# Design review of a nanobody against a DddA-like deaminase toxin

The starting design was a 117-residue nanobody, modelled against a largely helical patch on a DddA-like double-stranded DNA deaminase toxin from Actinoalloteichus.

Target sequence: MHGTHDPAPADEPPQGRPLPHPSNTPWEAAPGTGVAWVAWARDQLPERPRGRGQTTGIILGSSDGSGERMVSGHEPESDLAGLILATSDVFPEHRLRDLAIADVARHVETKLAVRQAEAGVTHTVVVLNNRMCDGLYGCTEAVAAILPRGFSMTVWEPGRSRPTIIEGKAT

Starting nanobody: EVQLVESGGGLVQPGGSLRLSCVGSGRIYLLSSNGWYRQAPGQEPEFLARITPLGRTEYADSVKGRFTISRDLAKSTVYLQMDYLKPEDTAVYYCNAFYPPTKEDAWGQGTQVTVSS

The two are predicted to dock like this:
């Protein structure tokens, strides 16, 4: 009944033509994003009276020059970011670790890092209407832990004349 | 680096159903898109379905309406529910993980699906 046969070799891909993969997103960064573009983005962002309200970001560098908006808060990107951060060594074991991860995962730049990596977009620019969070468990560390090596995100915070450039460290 | 193991294949009658599972492992698996492909003897491989890390799905026209891809991130598992199976669905089914940052593909070893009366 069970005769000899040559099973397909393990770990070999199917033979034949190239297979489709997800396409890049429209916000794929363009080289040479200038200061005038940042000023435009800042003019579009909602004010945060007394520092209150959601953080909003405009992702720049799309092929048509328009920006896509993102806001802080819970989305599928934040759930996935939380899983990635929880399995990384970016945040040491601590009784408040889970709370810190849940908080930072909801930030615009953290959610953008997930979208950037998922889409394979090597460089992005985002202009925020709020400052990135500080500290040992801050936004810079979270973004670096999500983005692969060779990827980067340029973040323009309110009122700053220079951006923060976050280089990916994920392997 | 990403390792994939398929299961759930077998022999089924026309009109029947099967659910294939693909368990993935490895650090970059969470940011990979997962897909299902099939290849019958002497034919080119055929894309069937894909699901992205954020849950977006895509189907080949040939299986739209009969096959459903889904993903359980907590279990690192992707499923292909196959309904209303036809003899032409007979093939080796492969799961795939595509990691866009490096453009690397990982493939399972394949599981045989045979639809015959």
């Amino acid at each position: 009944m069970h005769g000899t046969h040559d099973p397909a070799p393990a770990d070999e891909p199917p033979q034949g033509r190239p297979l489709p993969h997800p396409s890049n997103t429209p916000w794929e960064a363009a080289p040479g994003t200038g200061v005038a573009w940042v000023a435009w983005a800042r003019d579009q962002l909602p004010e945060r009276p007394r520092g209150r309200g959601q953080t909003t970001g405009i992702i720049l560098g799309s092929s048509d020059g328009s920006g896509e908006r993102m806001v802080s808060g819970h989305e599928p990107e934040s759930d996935l970011a939380g899983l990635i951060l929880a399995t990384s060594d970016v945040f040491p074991e601590h009784r408040l670790r889970d709370l810190a991860i849940a908080d930072v995962a909801r930030h615009v730049e953290t959610k953008l890092a997930v979208r950037q990596a998922e889409a394979g977009v090597t460089h992005t620019v985002v202009v925020l209407n709020n400052r990135m969070c500080d500290g040992l468990y801050g936004c810079t560390e979270a973004v670096a832990a999500i983005l692969p090596r060779g990827f980067s995100m340029t973040v323009w915070e309110p009122g700053r004349s220079r951006p923060t450039i976050i280089e990916g460290k994920a392997t | 680096e990403v390792q994939l193991v398929e299961s759930g294949g077998g022999l089924v009658q026309p009109g029947g159903s099967l659910r294939l599972s693909c368990v993935g492992s490895g650090r970059i698996y969470l940011l990979s898109s997962n897909g299902w492909y099939r290849q019958a003897p002497g034919q080119e491989p055929e894309f069937l379905a894909r699901i992205t890390p954020l849950g977006r799905t895509e189907y080949a026209d040939s299986v739209k309406g009969r096959f459903t891809i889904s993903r359980d991130l907590a279990k690192s598992t992707v499923y292909l529910q196959m309904d209303y199976l036809k003899p032409e669905d007979t093939a080796v089914y492969y799961c795939n993980a595509f990691y866009p940052p490096t453009k690397e593909d990982a493939w399972g070893q394949g599981t045989q699906v045979t639809v015959s009366s």

Numbering is sequential along each chain and follows no antibody scheme. The binder's L30 and L31 in CDR1, with framework L73, covered a hydrophobic surface formed by target L80, L83, I84 and A117. In CDR2, T52, P53, L54 and R56 surrounded target E118, and L54 also reached target P76 and E77. In CDR3, P100 lay against target E118, and P101 against target P148 and F151.

Every structure and change in binding described here was predicted rather than measured. Each mutant was made from the incumbent, the best design so far, and its swaps were kept only if it did better.

1. Y99H in CDR3 produced weaker predicted binding. The tyrosine had only grazed target P148, and the mutant could not be placed reliably. So light a contact did not explain the loss.

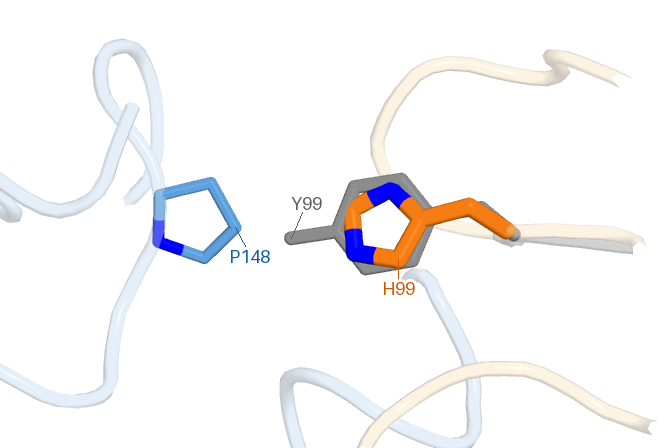
Binder swap Y99H near target P148, with the old side chain in gray, the new one in orange and the target in blue. The close-ups each come from a single predicted structure, whose polar contacts are dashed; some don't hold up in repeat predictions, and the text doesn't count them.

2. I28R in CDR1 was favorable for predicted binding and was kept. Isoleucine had brushed T171, the last residue of the target chain, whereas arginine hydrogen-bonded to its backbone. A long hydrogen-bond donor probably suited this spot better than a hydrocarbon.

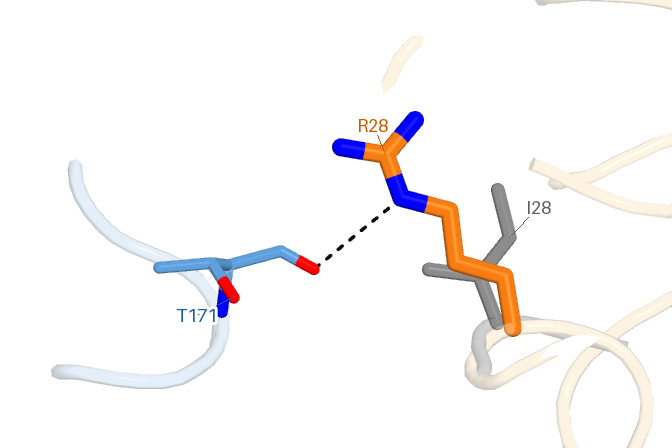
Binder swap I28R beside target T171.

3. Per the model, R28E probably impaired recognition of the target. The bond to the backbone of target T171 gave way to a faint contact, consistent with a carboxylate being unable to donate hydrogen bonds.

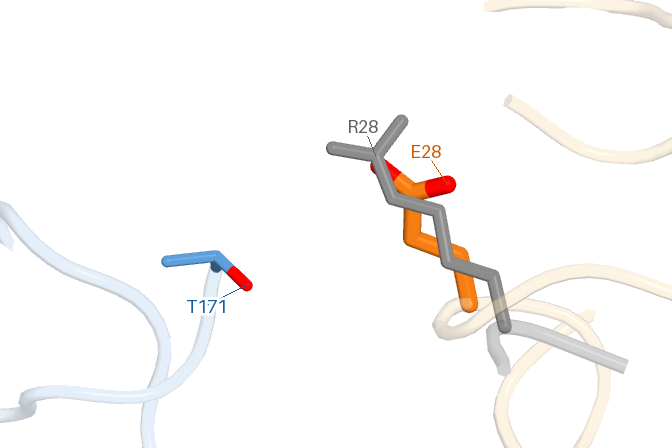
Binder swap R28E beside target T171.

4. With R27W in CDR1, the modelled interaction was undermined. Arginine had formed a salt bridge with target D89 and a hydrogen bond with T171. Tryptophan instead rested on target A170 and T171, bonding to the latter's backbone. Binder L54 replaced L30 against target L80, and binder R50 lost a hydrogen bond to the backbone of target P20. The bulky ring may have disturbed the wider fit.

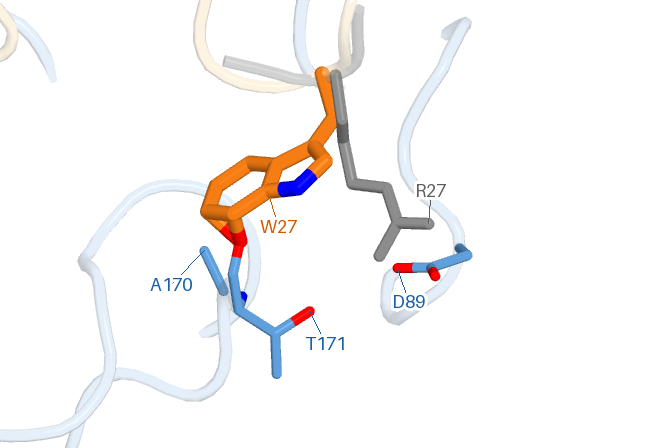
Binder swap R27W with target D89, A170 and T171.

5. R27N produced essentially unaltered predicted binding, so the incumbent stayed. Asparagine gave up the bridge to target D89 and only skimmed T171. This suggested that arginine's bonds were dispensable here, and that tryptophan's cost had another source.

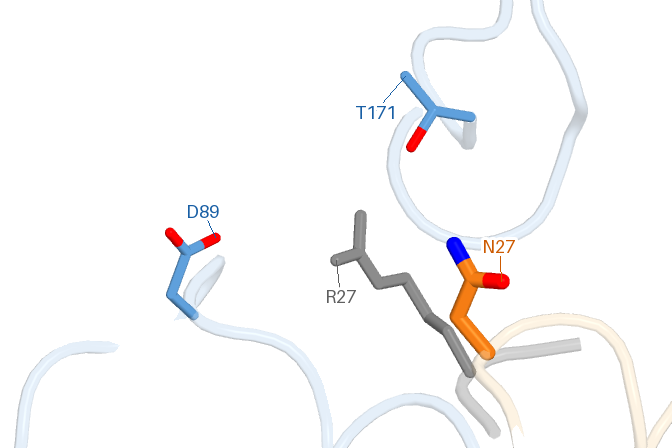
Binder swap R27N with target D89 and T171.

6. P101W in CDR3 was computed to be unfavorable for binding. Tryptophan retained proline's contacts with target P148 and F151 but lost the one with A117. Binder L30 also left target L80, while binder R28 settled against target T171. The compact proline probably fitted better between the target's helix and loop.

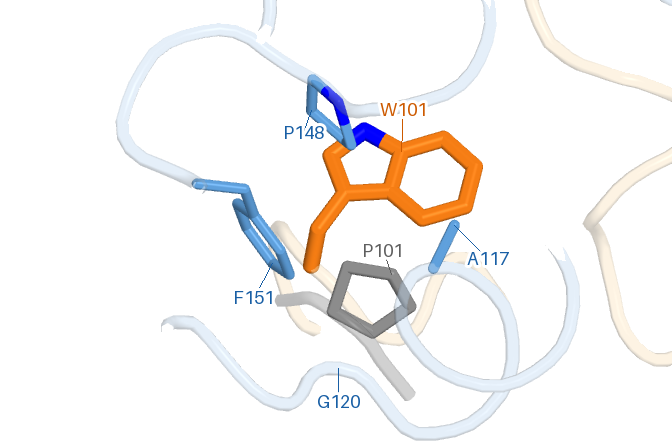
Binder swap P101W with target A117, G120, P148 and F151.

7. According to the model, P100S in CDR3 probably enhanced recognition, and the mutant became the incumbent. Proline had pressed against target E118, while serine only lightly met the stretch from A117 to G120. The contacts did not explain the gain, though removing a proline may have relaxed the loop.

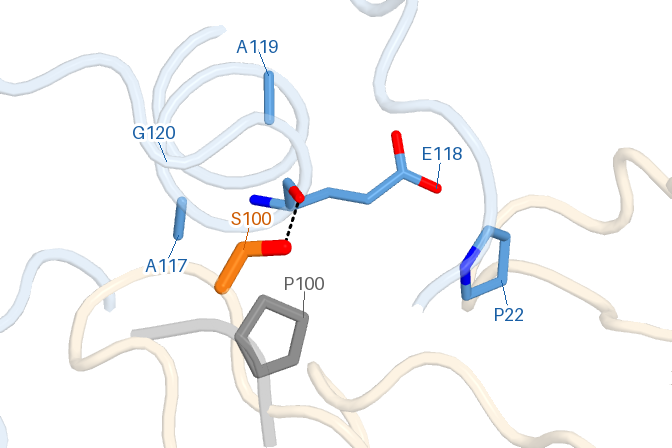
Binder swap P100S with target P22 and A117 through G120.

8. With L30I, R50V, L54H and F98Y together, the predicted interaction was severely undermined. Binder L30 had covered target L80, L83 and I84, while binder R50 and F98 had met target P22 and H21, respectively. Binder L54 had contacted target P76, E77, R115 and E118, bonding to the last through its own backbone. The mutant had no dependable placement, and no single swap could be blamed.

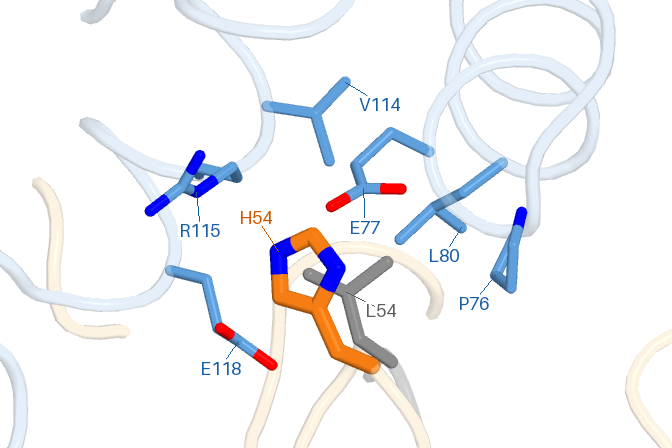
Binder swap L54H, with the mutant laid onto the earlier pose, near target P76, E77, L80, V114, R115 and E118.

9. R28Y, E58S, Y99N and S100A together produced much weaker predicted binding. Y28 traded arginine's bond for one to the backbone of target A170, and lay against target P148, A170 and T171. Binder S58 and N99 made no lasting contact, and A100 only marginal ones. The binder moved, bringing its R27 against target T171 but separating its L30 from target L80 and breaking the hydrogen bonds from its T52 and L54 to target E118. Gains at the edge apparently could not offset losses at the center.

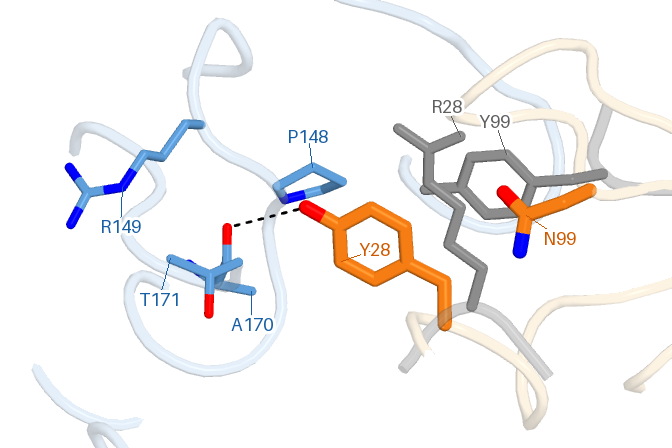
Binder swaps R28Y and Y99N, with the old binder laid onto the new pose, near target P148, R149, A170 and T171.

10. R28I was strongly unfavorable for predicted binding. Restoring the original isoleucine removed the donor to the backbone of target T171 and left the binder's position uncertain. This supported the value of arginine, now with S100 present.

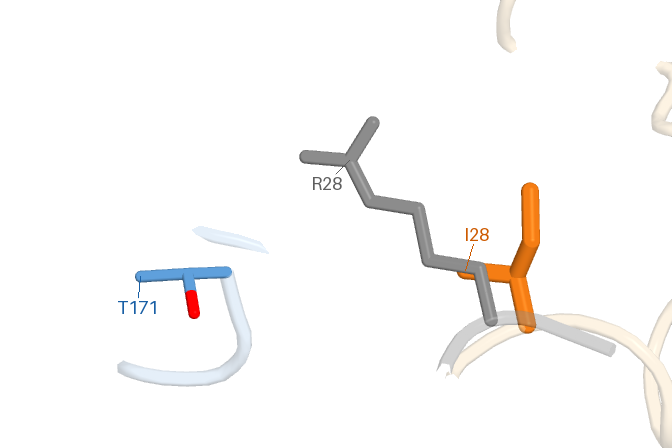
Binder swap R28I beside target T171.

11. Per the model, T52R in CDR2 probably left recognition intact, and it was not kept. Threonine's hydrogen bond to target E118 became a salt bridge, and binder P45 reached target P14 and Q15. However, the backbone of binder L54 lost its bond to E118, so gains and losses may have cancelled.

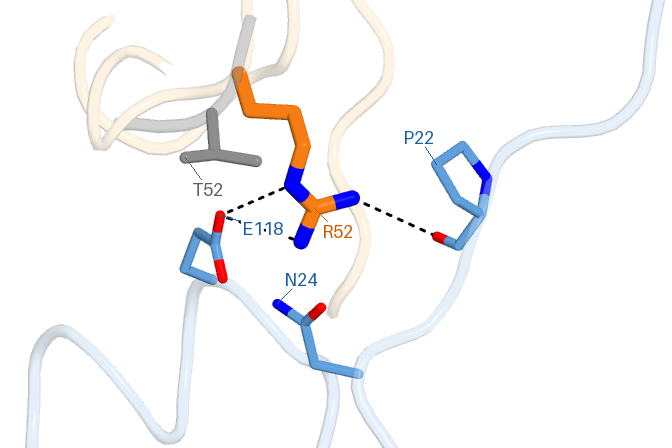
Binder swap T52R with target P22, N24 and E118.

12. Due to L31G in CDR1, the computed interaction was undermined. Leucine had spanned target I84 and A117, whereas glycine held neither, and binder L30 lost target L80 as well. These helical surfaces seemed to need a hydrophobic side chain between them.

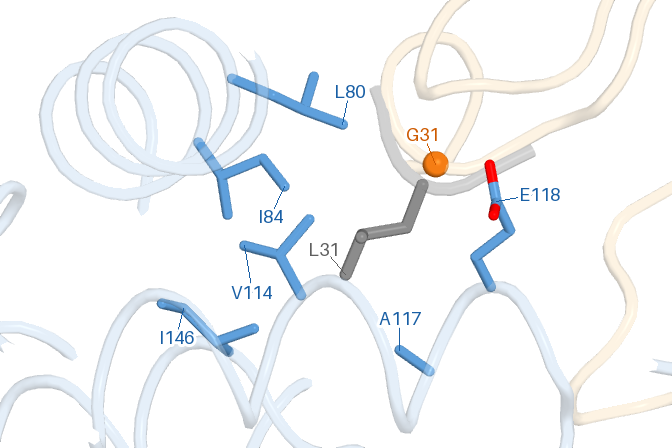
Binder swap L31G with target L80, I84, V114, A117, E118 and I146.

13. N34T in CDR1 produced tighter predicted binding and was carried forward. Neither residue consistently met the target, so the contacts offered no explanation. An indirect effect on the loop's shape was possible.

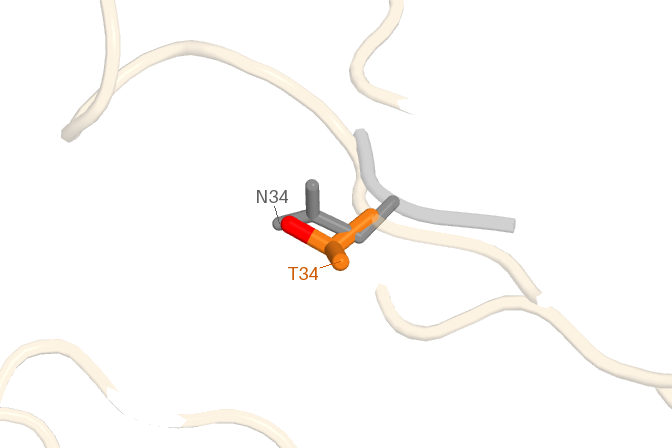
Binder swap N34T, with no target residue near enough to be drawn.

14. T52R, now alongside T34, was neutral for predicted binding and was again set aside. Arginine replaced the hydrogen bond to target E118 with a salt bridge, but binder R56 lost its own bridge. The arginines appeared to compete for the same carboxylate.

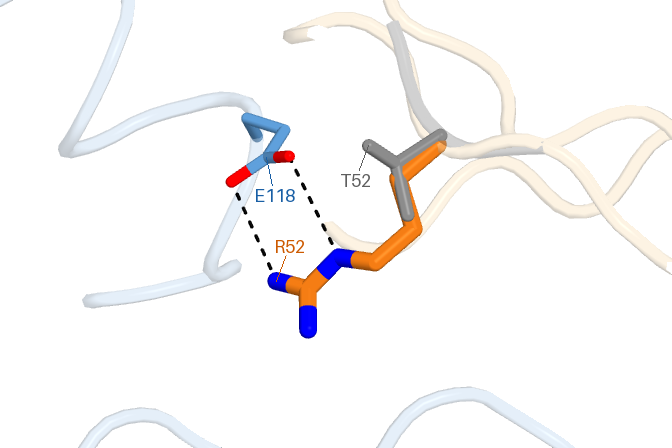
Binder swap T52R near target E118, with the old binder laid onto the new pose.

15. In the model, R56I in CDR2 probably impaired recognition. Isoleucine gave up the salt bridge to target E118 and found no other partner. Binder T52 also lost its bond to E118, and binder L54 left target V114 and R115. The charge pair had probably helped to seat the whole loop.

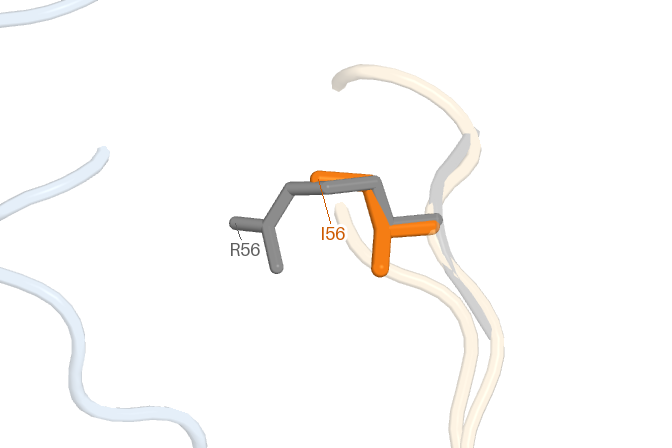
Binder swap R56I, with the old binder laid onto the new pose and no target residue near enough to be drawn.

16. With L30H, T52R, T57I and F98E together, the predicted interaction was reinforced, and all four swaps entered the incumbent. The binder settled differently. Its H30 kept target L83 but not L80 or I84, and its R52 took over the bridge to target E118 from R56. Binder S100 closed on E118, binder L54 left target R115, and binder positions 57 and 98 had no stable contact before or after. T52R alone had been neutral and the others were not isolated, so the gain could be credited only to the set.

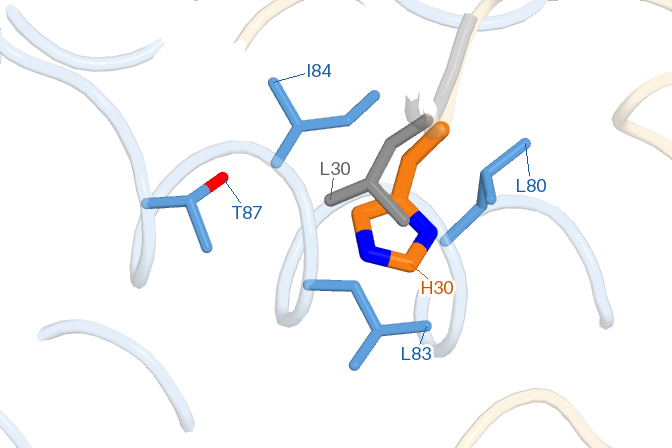
Binder swap L30H with target L80, L83, I84 and T87.

17. L54H in CDR2 produced far weaker predicted binding. Leucine had covered target P76, E77, L80 and E118. Histidine kept only E118 and hydrogen-bonded to it, while the binder moved and its R52 lost the salt bridge. The polar ring probably both sacrificed helix packing and competed with the arginine.

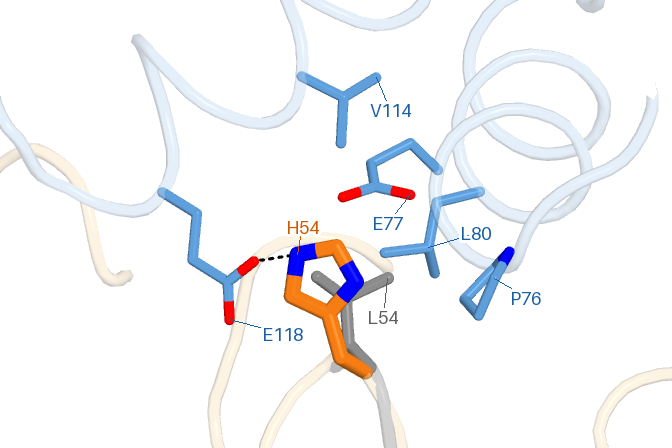
Binder swap L54H near target P76, E77, L80, V114 and E118, with the old binder laid onto the new pose.

The best design was mutant 16, which carried I28R, L30H, N34T, T52R, T57I, F98E and P100S. It was predicted to be far better than the start, and its interface was modelled with confidence.

Final nanobody: EVQLVESGGGLVQPGGSLRLSCVGSGRRYHLSSTGWYRQAPGQEPEFLARIRPLGRIEYADSVKGRFTISRDLAKSTVYLQMDYLKPEDTAVYYCNAEYSPTKEDAWGQGTQVTVSS

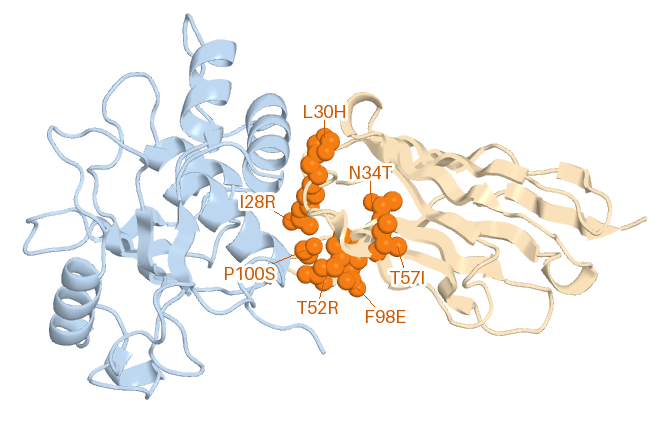
The final complex, with the target in pale blue, the binder in pale orange and side chains that differ from the start as orange spheres.

The predictions favored a binder with an arginine salt bridge to target E118, from position 52 or 56, although adding the second arginine alone brought no gain. Around that bridge they favored nonpolar packing, with binder L54 against target P76, E77 and L80, binder L31 between target I84 and A117, and a compact binder P101 against target A117, P148 and F151. At the edge, arginine was the preferred residue at binder position 28, bonding to the backbone of target T171.

Elsewhere on the binder, the predictions preferred serine to proline at 100, threonine to asparagine at 34 and tyrosine to histidine at 99, for reasons the contacts left open. Position 27 tolerated asparagine, while H30, I57 and E98 were supported only as a group with R52. The predictions argued against tryptophan at 27 or 101, glutamate or isoleucine at 28, glycine at 31, histidine at 54, and leaving target E118 without a positively charged partner.